# Side-chain swaps in a nanobody against a Clostridium GyrI-like domain

The starting design is a nanobody (VHH) that rests its CDR3 across strand and helix residues of a GyrI-like domain-containing protein from Clostridium. All structures and binding outcomes here are model predictions, not measurements.

Target sequence: MPAATWAIFESSGALPNATQDLTIRIFTEWLLSTGYENTCASQLEIYPEGDIYSSDYKCEILIPFKK

Starting design: QVQLVESGGGLVQAGGSLRLSCAASGRSFSINTWGWYRQAPGKQRELVAAITSSGRIRYGDFVKGRFTISRGNAKNTVYLQMNSLSVEDTAVYYCAAASFNLSYYSLDEEYLYNYWGQGTQVTVSS

Computed backbone of the complex, before any changes:
Amino acid sequence: MPAATWAIFESSGALPNATQDLTIRIFTEWLLSTGYENTCASQLEIYPEGDIYSSDYKCEILIPFKK
Amino acid sequence: QVQLVESGGGLVQAGGSLRLSCAASGRSFSINTWGWYRQAPGKQRELVAAITSSGRIRYGDFVKGRFTISRGNAKNTVYLQMNSLSVEDTAVYYCAAASFNLSYYSLDEEYLYNYWGQGTQVTVSS
């Protein structure tokens, strides 16, 4: 396994707010509450083809963390 | 504060069926991923089934058509229908939930689930 594990979250909604809001929730609701370390490496975002301004747009945020 | 309460566990003969239920209570939460995990004595906890609000479902490899996860109409419950049980299914079964929609690859990552029940024992006798 790599030194970090990747958590993969689905974002739904129009960019940029959907991913910004999800990122805030990940840090405030999950990372802070669990005590897991953020590796401080860059998060990754995967943007499939589609209308990024649609309320139905789906993409993924990948967060590295250390158990 | 969110609490998960499992029910429906117990003793069943091999070949039998059980239906587990899990109910969430609490204020100011949104559950977007439900999971059922199990842990047999001396083994690591493993994914049994997970379902997301977007409709994605993942089962552990050992399930192969025997179990079915479903959500209740009220969005605060999840069920696990277990058919064709064998002694290898004996374990404590845990309900888990996350406030995030997890991708397929992350459904078996237990550390991403924010909330956990106390577990319900399932014992399959031969």
């Amino acid at each position: 396994m790599p030194a970090a594990t990747w958590a993969i979250f689905e974002s739904s909604g129009a960019l940029p707010n959907a991913t910004q809001d999800l990122t805030i929730r990940i840090f405030t609701e999950w990372l802070l509450s669990t005590g897991y370390e953020n590796t401080c490496a860059s998060q990754l975002e995967i943007y499939p083809e589609g209308d990024i301004y649609s309320s139905d747009y789906k993409c993924e945020i990948l967060i590295p963390f250390k158990k | 504060q969110v609490q998960l309460v499992e029910s429906g566990g117990g003793l069943v003969q091999a070949g039998g069926s059980l239906r587990l239920s899990c109910a969430a209570s609490g204020r100011s939460f949104s559950i977007n991923t439900w999971g059922w995990y199990r842990q047999a004595p001396g083994k690591q906890r493993e994914l049994v089934a997970a379902i997301t609000s977007s409709g994605r479902i993942r089962y552990g490899d050992f399930v192969k058509g025997r179990f079915t996860i479903s959500r209740g109409n009220a969005k605060n419950t999840v069920y696990l229908q277990m058919n064709s049980l064998s002694v290898e299914d004996t374990a404590v079964y845990y309900c888990a939930a996350a406030s995030f929609n997890l991708s397929y690859y992350s459904l078996d990552e237990e550390y991403l689930y924010n909330y956990w029940g106390q577990g319900t024992q399932v014992t399959v006798s031969s």

Numbering is sequential along each chain, without an antibody scheme. In CDR3, Asn101 and Ser103 pair backbone to backbone with target strand residues Glu10 and Ile8. Binder Phe100, Leu102 and Leu112 lie on a largely hydrophobic surface around target Phe9 and Trp30, while Ser54 and Arg56 of CDR2 make polar contacts with target Glu10. Each variant is built on and compared with the template, the best design so far.

## The CDR3 contact surface and its margins

The first variant is F100L+Y111D. Binder Phe100 lies against target Phe9, Leu22, Arg25, Ile26 and Trp30; binder Tyr111 touches target Tyr36 and Lys67 and makes a backbone hydrogen bond to Trp30. The pair scores above the start and becomes the template. Leu100 keeps the same partners except Trp30, while Asp111 forms a salt bridge with Lys67 and a backbone hydrogen bond to Tyr36. Charge pairing may help, but neither swap can be credited alone.

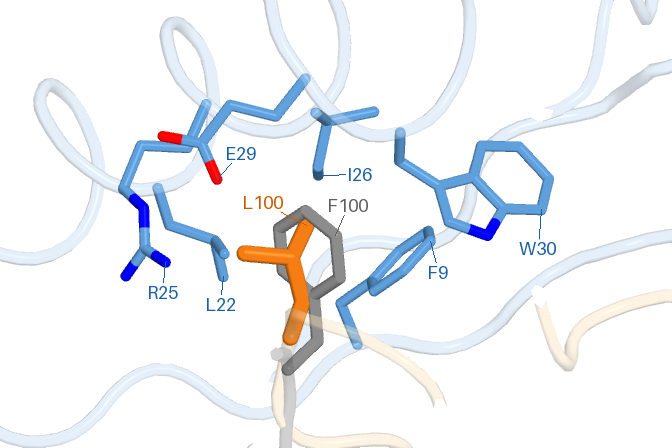
F100L beside target Phe9, Leu22, Ile26 and Trp30, with the old side chain gray, the new one orange and target residues blue. Each close-up shows one of several predicted models, with close polar atoms joined by dashes; only those that persist from model to model count as bonds in the text.

S99R+L102D replaces binder Ser99, which grazes target Arg25 and Glu29, and binder Leu102, which rests on target Phe9. By the model, this variant is far less likely to bind, and it is dropped. Neither new residue can be placed reliably. A carboxylate beside Phe9 or a crowded arginine could be responsible.

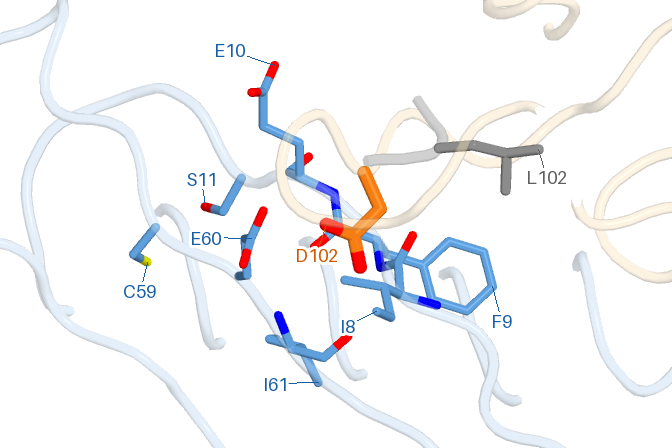
L102D, overlaid on the template's pose, near target Ile8, Phe9 and Glu10.

In S54Q+L100I, the old serine hydrogen-bonds to target Glu10, and the leucine sits between target Phe9 and the helix. The variant scores about level with the template, which stays. Gln54 bonds instead to target Ser12 and Lys58, and Ile100 adds contact with target Trp30. The swaps may each be neutral or may offset one another.

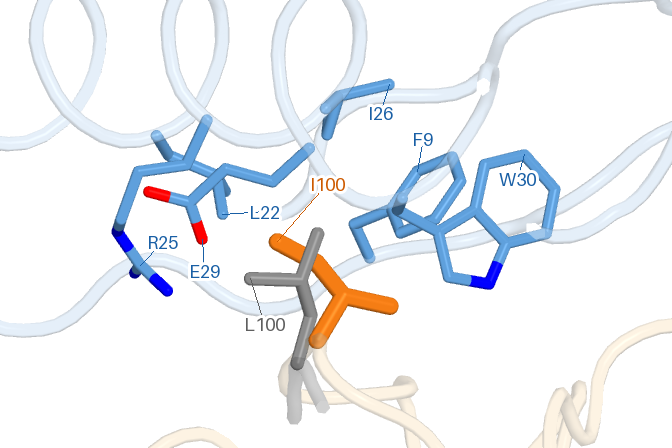
L100I among target Phe9, Leu22, Ile26 and Trp30.

N114Q lengthens a CDR3 amide that hydrogen-bonds to target Ser33. It is computed to be favorable and is carried forward. Gln114 keeps that bond and reaches target Trp30, while binder Ser99 gains a hydrogen bond to target Glu29. The extra methylene probably adds packing without sacrificing the polar contact.

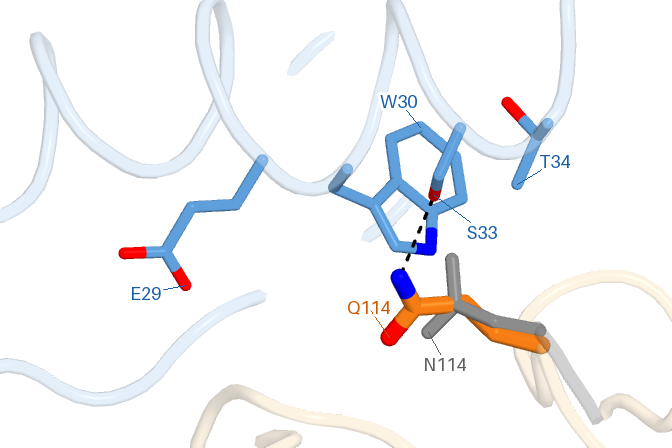
N114Q beside target Glu29, Trp30, Ser33 and Thr34.

E109D shortens an acidic CDR3 residue that has no lasting contact with the target. The swap is predicted to be advantageous and enters the template. Asp109 only brushes target Trp6, so the contacts do not explain the gain.

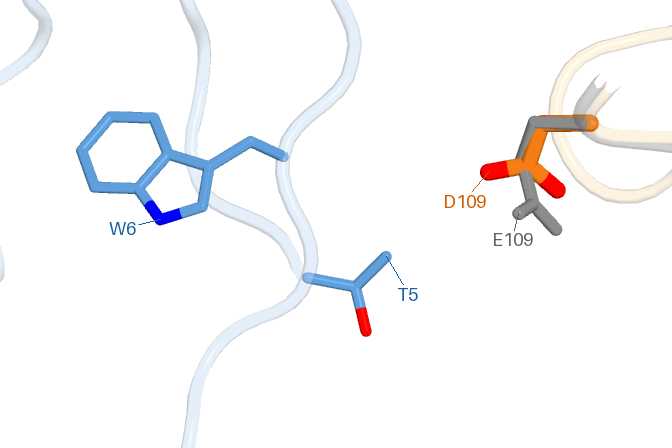
E109D near target Thr5 and Trp6.

## The paired strand and the neighboring helix

N101F puts a ring where the binder's asparagine pairs through its backbone with target Glu10. The variant scores far below the template and is discarded. The pairing survives, and Phe101 now leans on Glu10. A nonpolar ring may be a poor neighbor for that carboxylate, though no lost contact accounts for the drop.

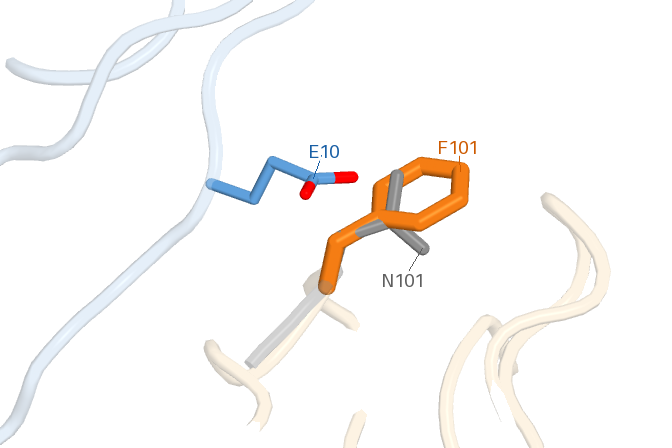
N101F next to target Glu10.

S106A removes the hydroxyl of a CDR3 serine that touches target Ile8 and hydrogen-bonds to its backbone. The model finds this variant more likely to bind, and it becomes the template. Ala106 has only marginal contact with Ile8. Perhaps the hydrogen bond does not repay the cost of stripping water from the hydroxyl.

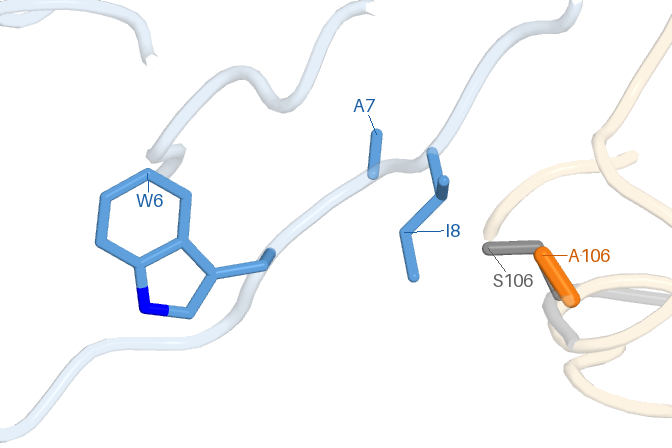
S106A alongside target Trp6, Ala7 and Ile8.

Q114L replaces the glutamine that lies on target Trp30 and bonds to Ser33. It is computed to be unfavorable, so glutamine stays. Leu114 settles against target Ser33 and Thr34, away from Trp30, and binder Ser99 loses its bond to target Glu29. Nonpolar contact here seems a poor substitute for the amide's interactions.

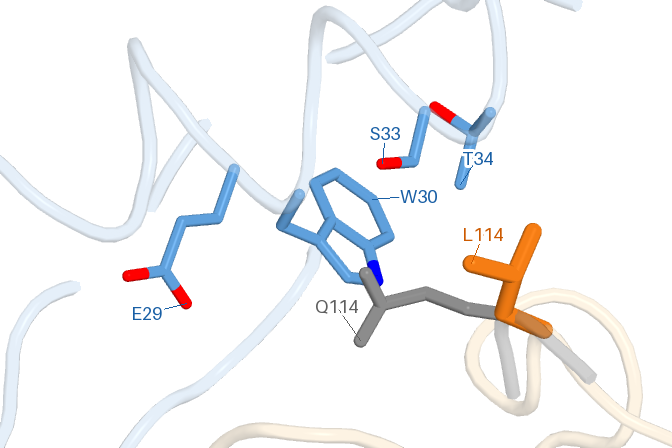
Q114L beside target Trp30, Ser33 and Thr34.

Y105F removes the hydroxyl from a CDR3 tyrosine that just reaches target Glu60. The swap is predicted to be tolerated, without gain, and is not kept. Phe105 is equally peripheral, suggesting that the hydroxyl contributes little.

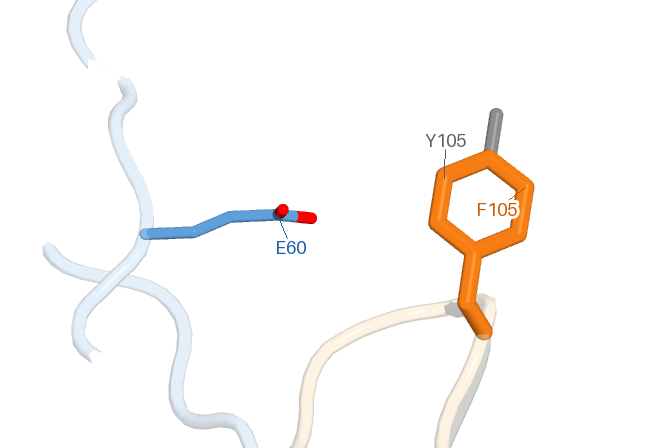
Y105F near target Glu60.

S54N changes the CDR2 serine that hydrogen-bonds to target Glu10. The variant scores about the same, leaving the template unchanged. Asn54 bonds to both the side chain and backbone of Glu10 and touches target Lys58. These added polar contacts may merely replace similar ones with water.

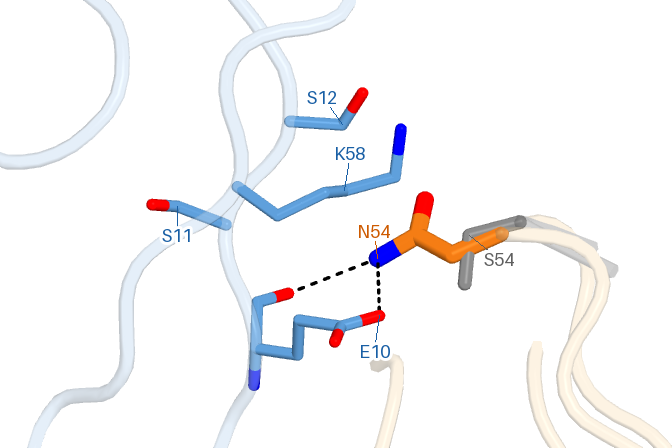
S54N among target Glu10, Ser11, Ser12 and Lys58.

S99Y enlarges a binder serine that now hydrogen-bonds to target Glu29 and makes a backbone hydrogen bond to target Arg25. It is predicted to be severely damaging and is rejected. Tyr99 loses those bonds and only skims both residues, probably because the ring cannot fit where serine approaches the helix.

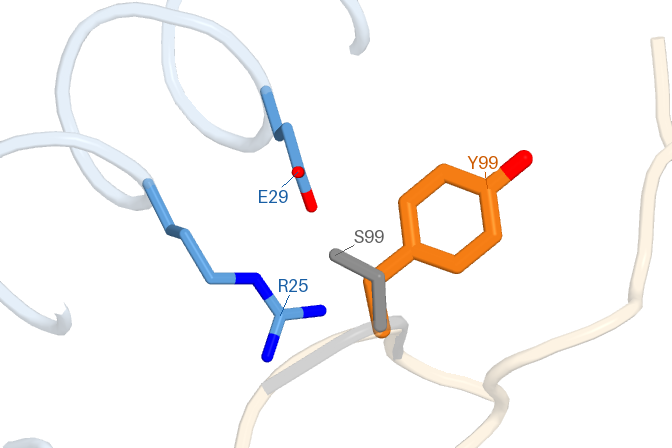
S99Y facing target Arg25 and Glu29.

## The Phe9 patch, Lys67 and the surrounding rim

L102Y+D111Y alters the leucine on target Phe9 and the aspartate paired with target Lys67. The combination scores far below the template and is set aside. Tyr102 still touches Phe9 and hydrogen-bonds to target Trp30, but the salt bridge disappears, as do the hydrogen bonds from binder Ser99 to target Glu29 and binder Leu112 to Trp30. Bulk at 102, lost charge at 111, or both may be to blame.

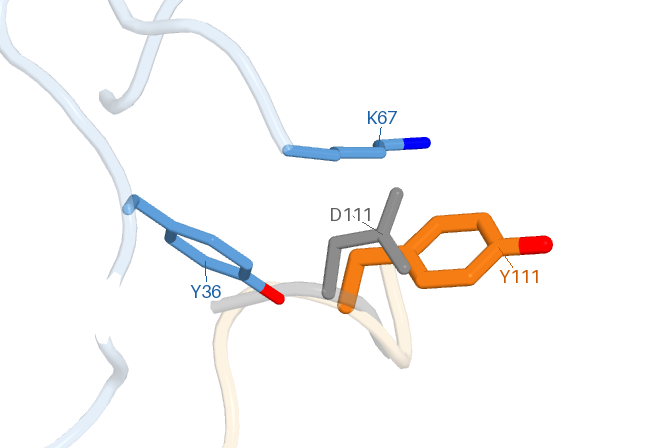
D111Y beside target Tyr36 and Lys67.

L102F+D111K changes the same partners of target Phe9 and Lys67. It is computed to be strongly unfavorable, and the template stands. Phe102 remains on Phe9, while Lys111 keeps the backbone bond to target Tyr36 but leaves Lys67. Repulsion between the lysines is plausible, although its effect cannot be separated from that of the larger ring.

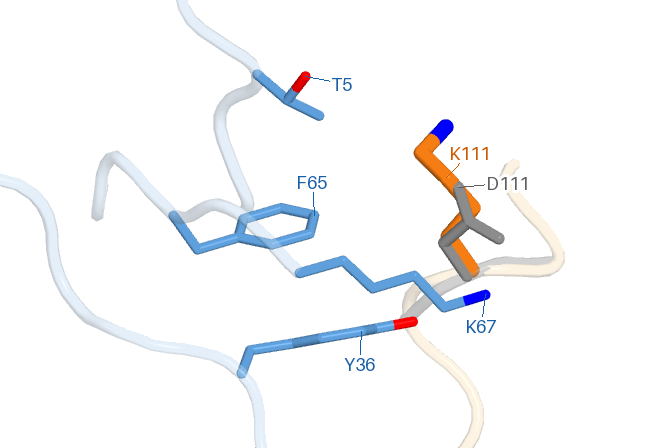
D111K near target Tyr36, Phe65 and Lys67.

Q114Y substitutes an aromatic residue for the glutamine contacting target Trp30 and Ser33. By the model, binding becomes much less likely, and the swap is dropped. Tyr114 bonds to the Ser33 backbone and lies against target Ser33 and Thr34, losing Trp30. Of the residues tried here, only glutamine combines Trp30 packing with a Ser33 hydrogen bond, which may explain the preference.

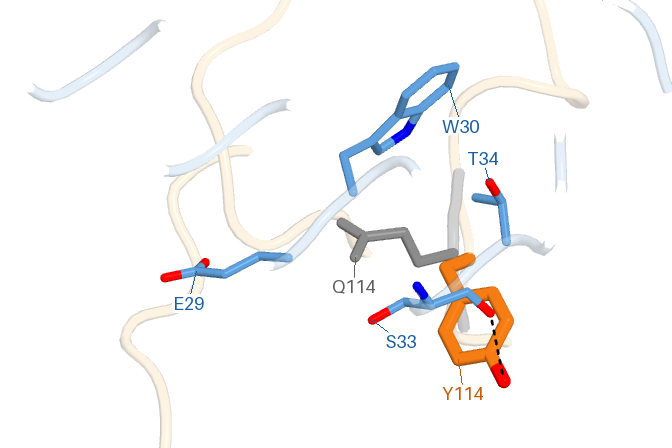
Q114Y beside target Trp30, Ser33 and Thr34.

Y105L exchanges the ring that grazes target Glu60 for a smaller aliphatic group. The change is computed to be neutral and is not adopted. Leu105 makes no persistent target contact, consistent with a position that contributes little to the interface.

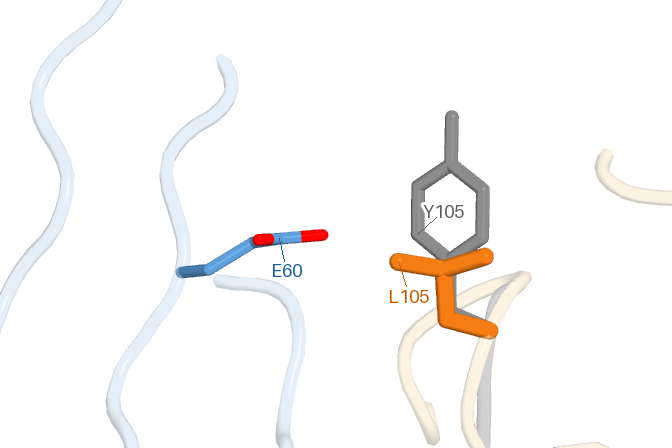
Y105L near target Glu60.

A106M extends the alanine lying at the edge of contact with target Ile8. This variant scores below the template, so alanine remains. Met106 lies against target Ala7 and Ile8, but a long, flexible chain may be costly to immobilize beside the paired backbones.

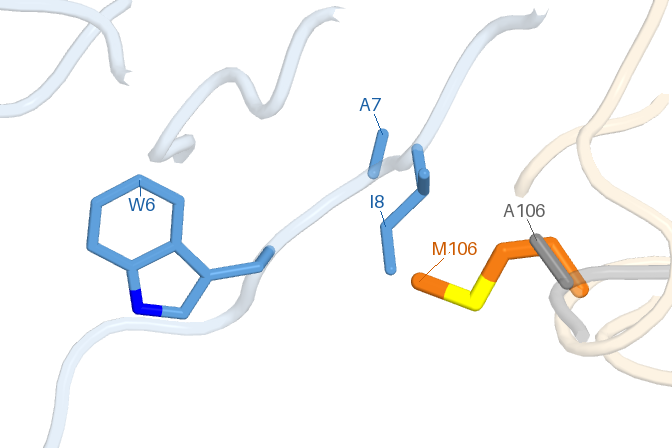
A106M alongside target Trp6, Ala7 and Ile8.

L100G removes the side chain nestled among target Phe9, Leu22, Arg25 and Ile26. The swap is predicted to be highly damaging and is not retained. Gly100 scarcely reaches the patch, and new contacts elsewhere, including a hydrogen bond from binder Asn32 to target Arg25, do not compensate. An unfilled hydrophobic site and a looser loop are likely causes.

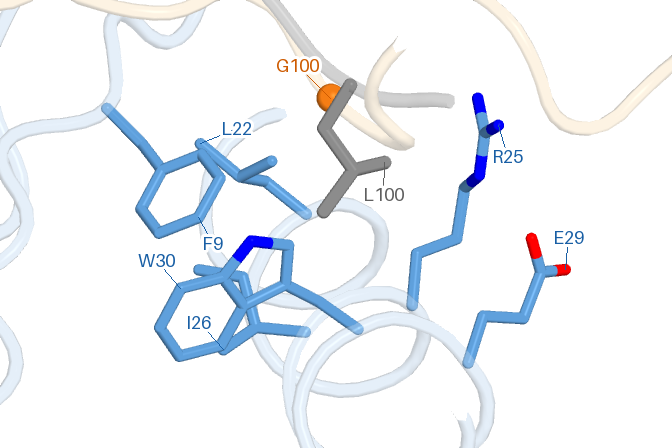
L100G among target Phe9, Leu22, Arg25 and Ile26.

S99W places an indole where the binder's serine bonds to target Arg25 and Glu29. The variant scores far below the template, and serine stays. Trp99 rests against Glu29 without those hydrogen bonds. As with tyrosine, bulk appears to disrupt a close polar fit.

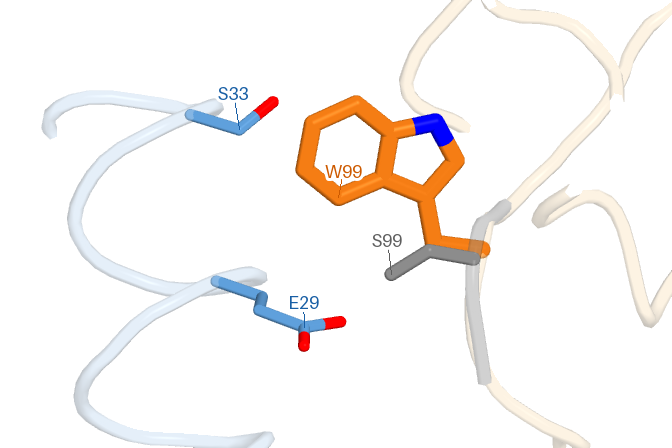
S99W facing target Glu29 and Ser33.

## The whole interface

The best design carries F100L+S106A+E109D+Y111D+N114Q. It scores far above the start, and its interface is predicted with confidence.

Final design: QVQLVESGGGLVQAGGSLRLSCAASGRSFSINTWGWYRQAPGKQRELVAAITSSGRIRYGDFVKGRFTISRGNAKNTVYLQMNSLSVEDTAVYYCAAASLNLSYYALDDEDLYQYWGQGTQVTVSS

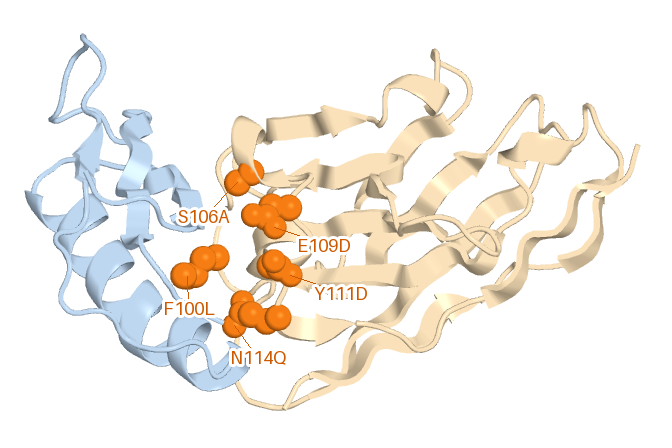
The final complex, with the target pale blue, the binder pale orange and side chains that differ from the start as orange spheres.

The predictions favor a CDR3 whose Asn101 and Ser103 pair with the target strand while Leu100, Leu102 and Leu112 cover the surface around target Phe9 and Trp30. Binder position 100 appears to need a substantial hydrophobic side chain. Around this core, the favored polar residues are a small serine at 99 for target Arg25 and Glu29, glutamine at 114 for target Trp30 and Ser33, and probably aspartate at 111 for target Lys67. Positions 102 and 111 are never changed alone, so their preferences are less certain. Binder Arg56, never varied, supplies a salt bridge to target Glu10.

At the binder's margins, the model prefers alanine at 106 and aspartate at 109, and is largely indifferent to the swaps tried at 54 and 105. It disfavors aromatic rings at 99, 101 and 114, glycine at 100, leucine at 114, methionine at 106, and an aromatic at 102 combined with loss of the acid at 111. Added contacts alone are a poor guide to predicted binding against this target; the size and polarity of each side chain appear to matter more.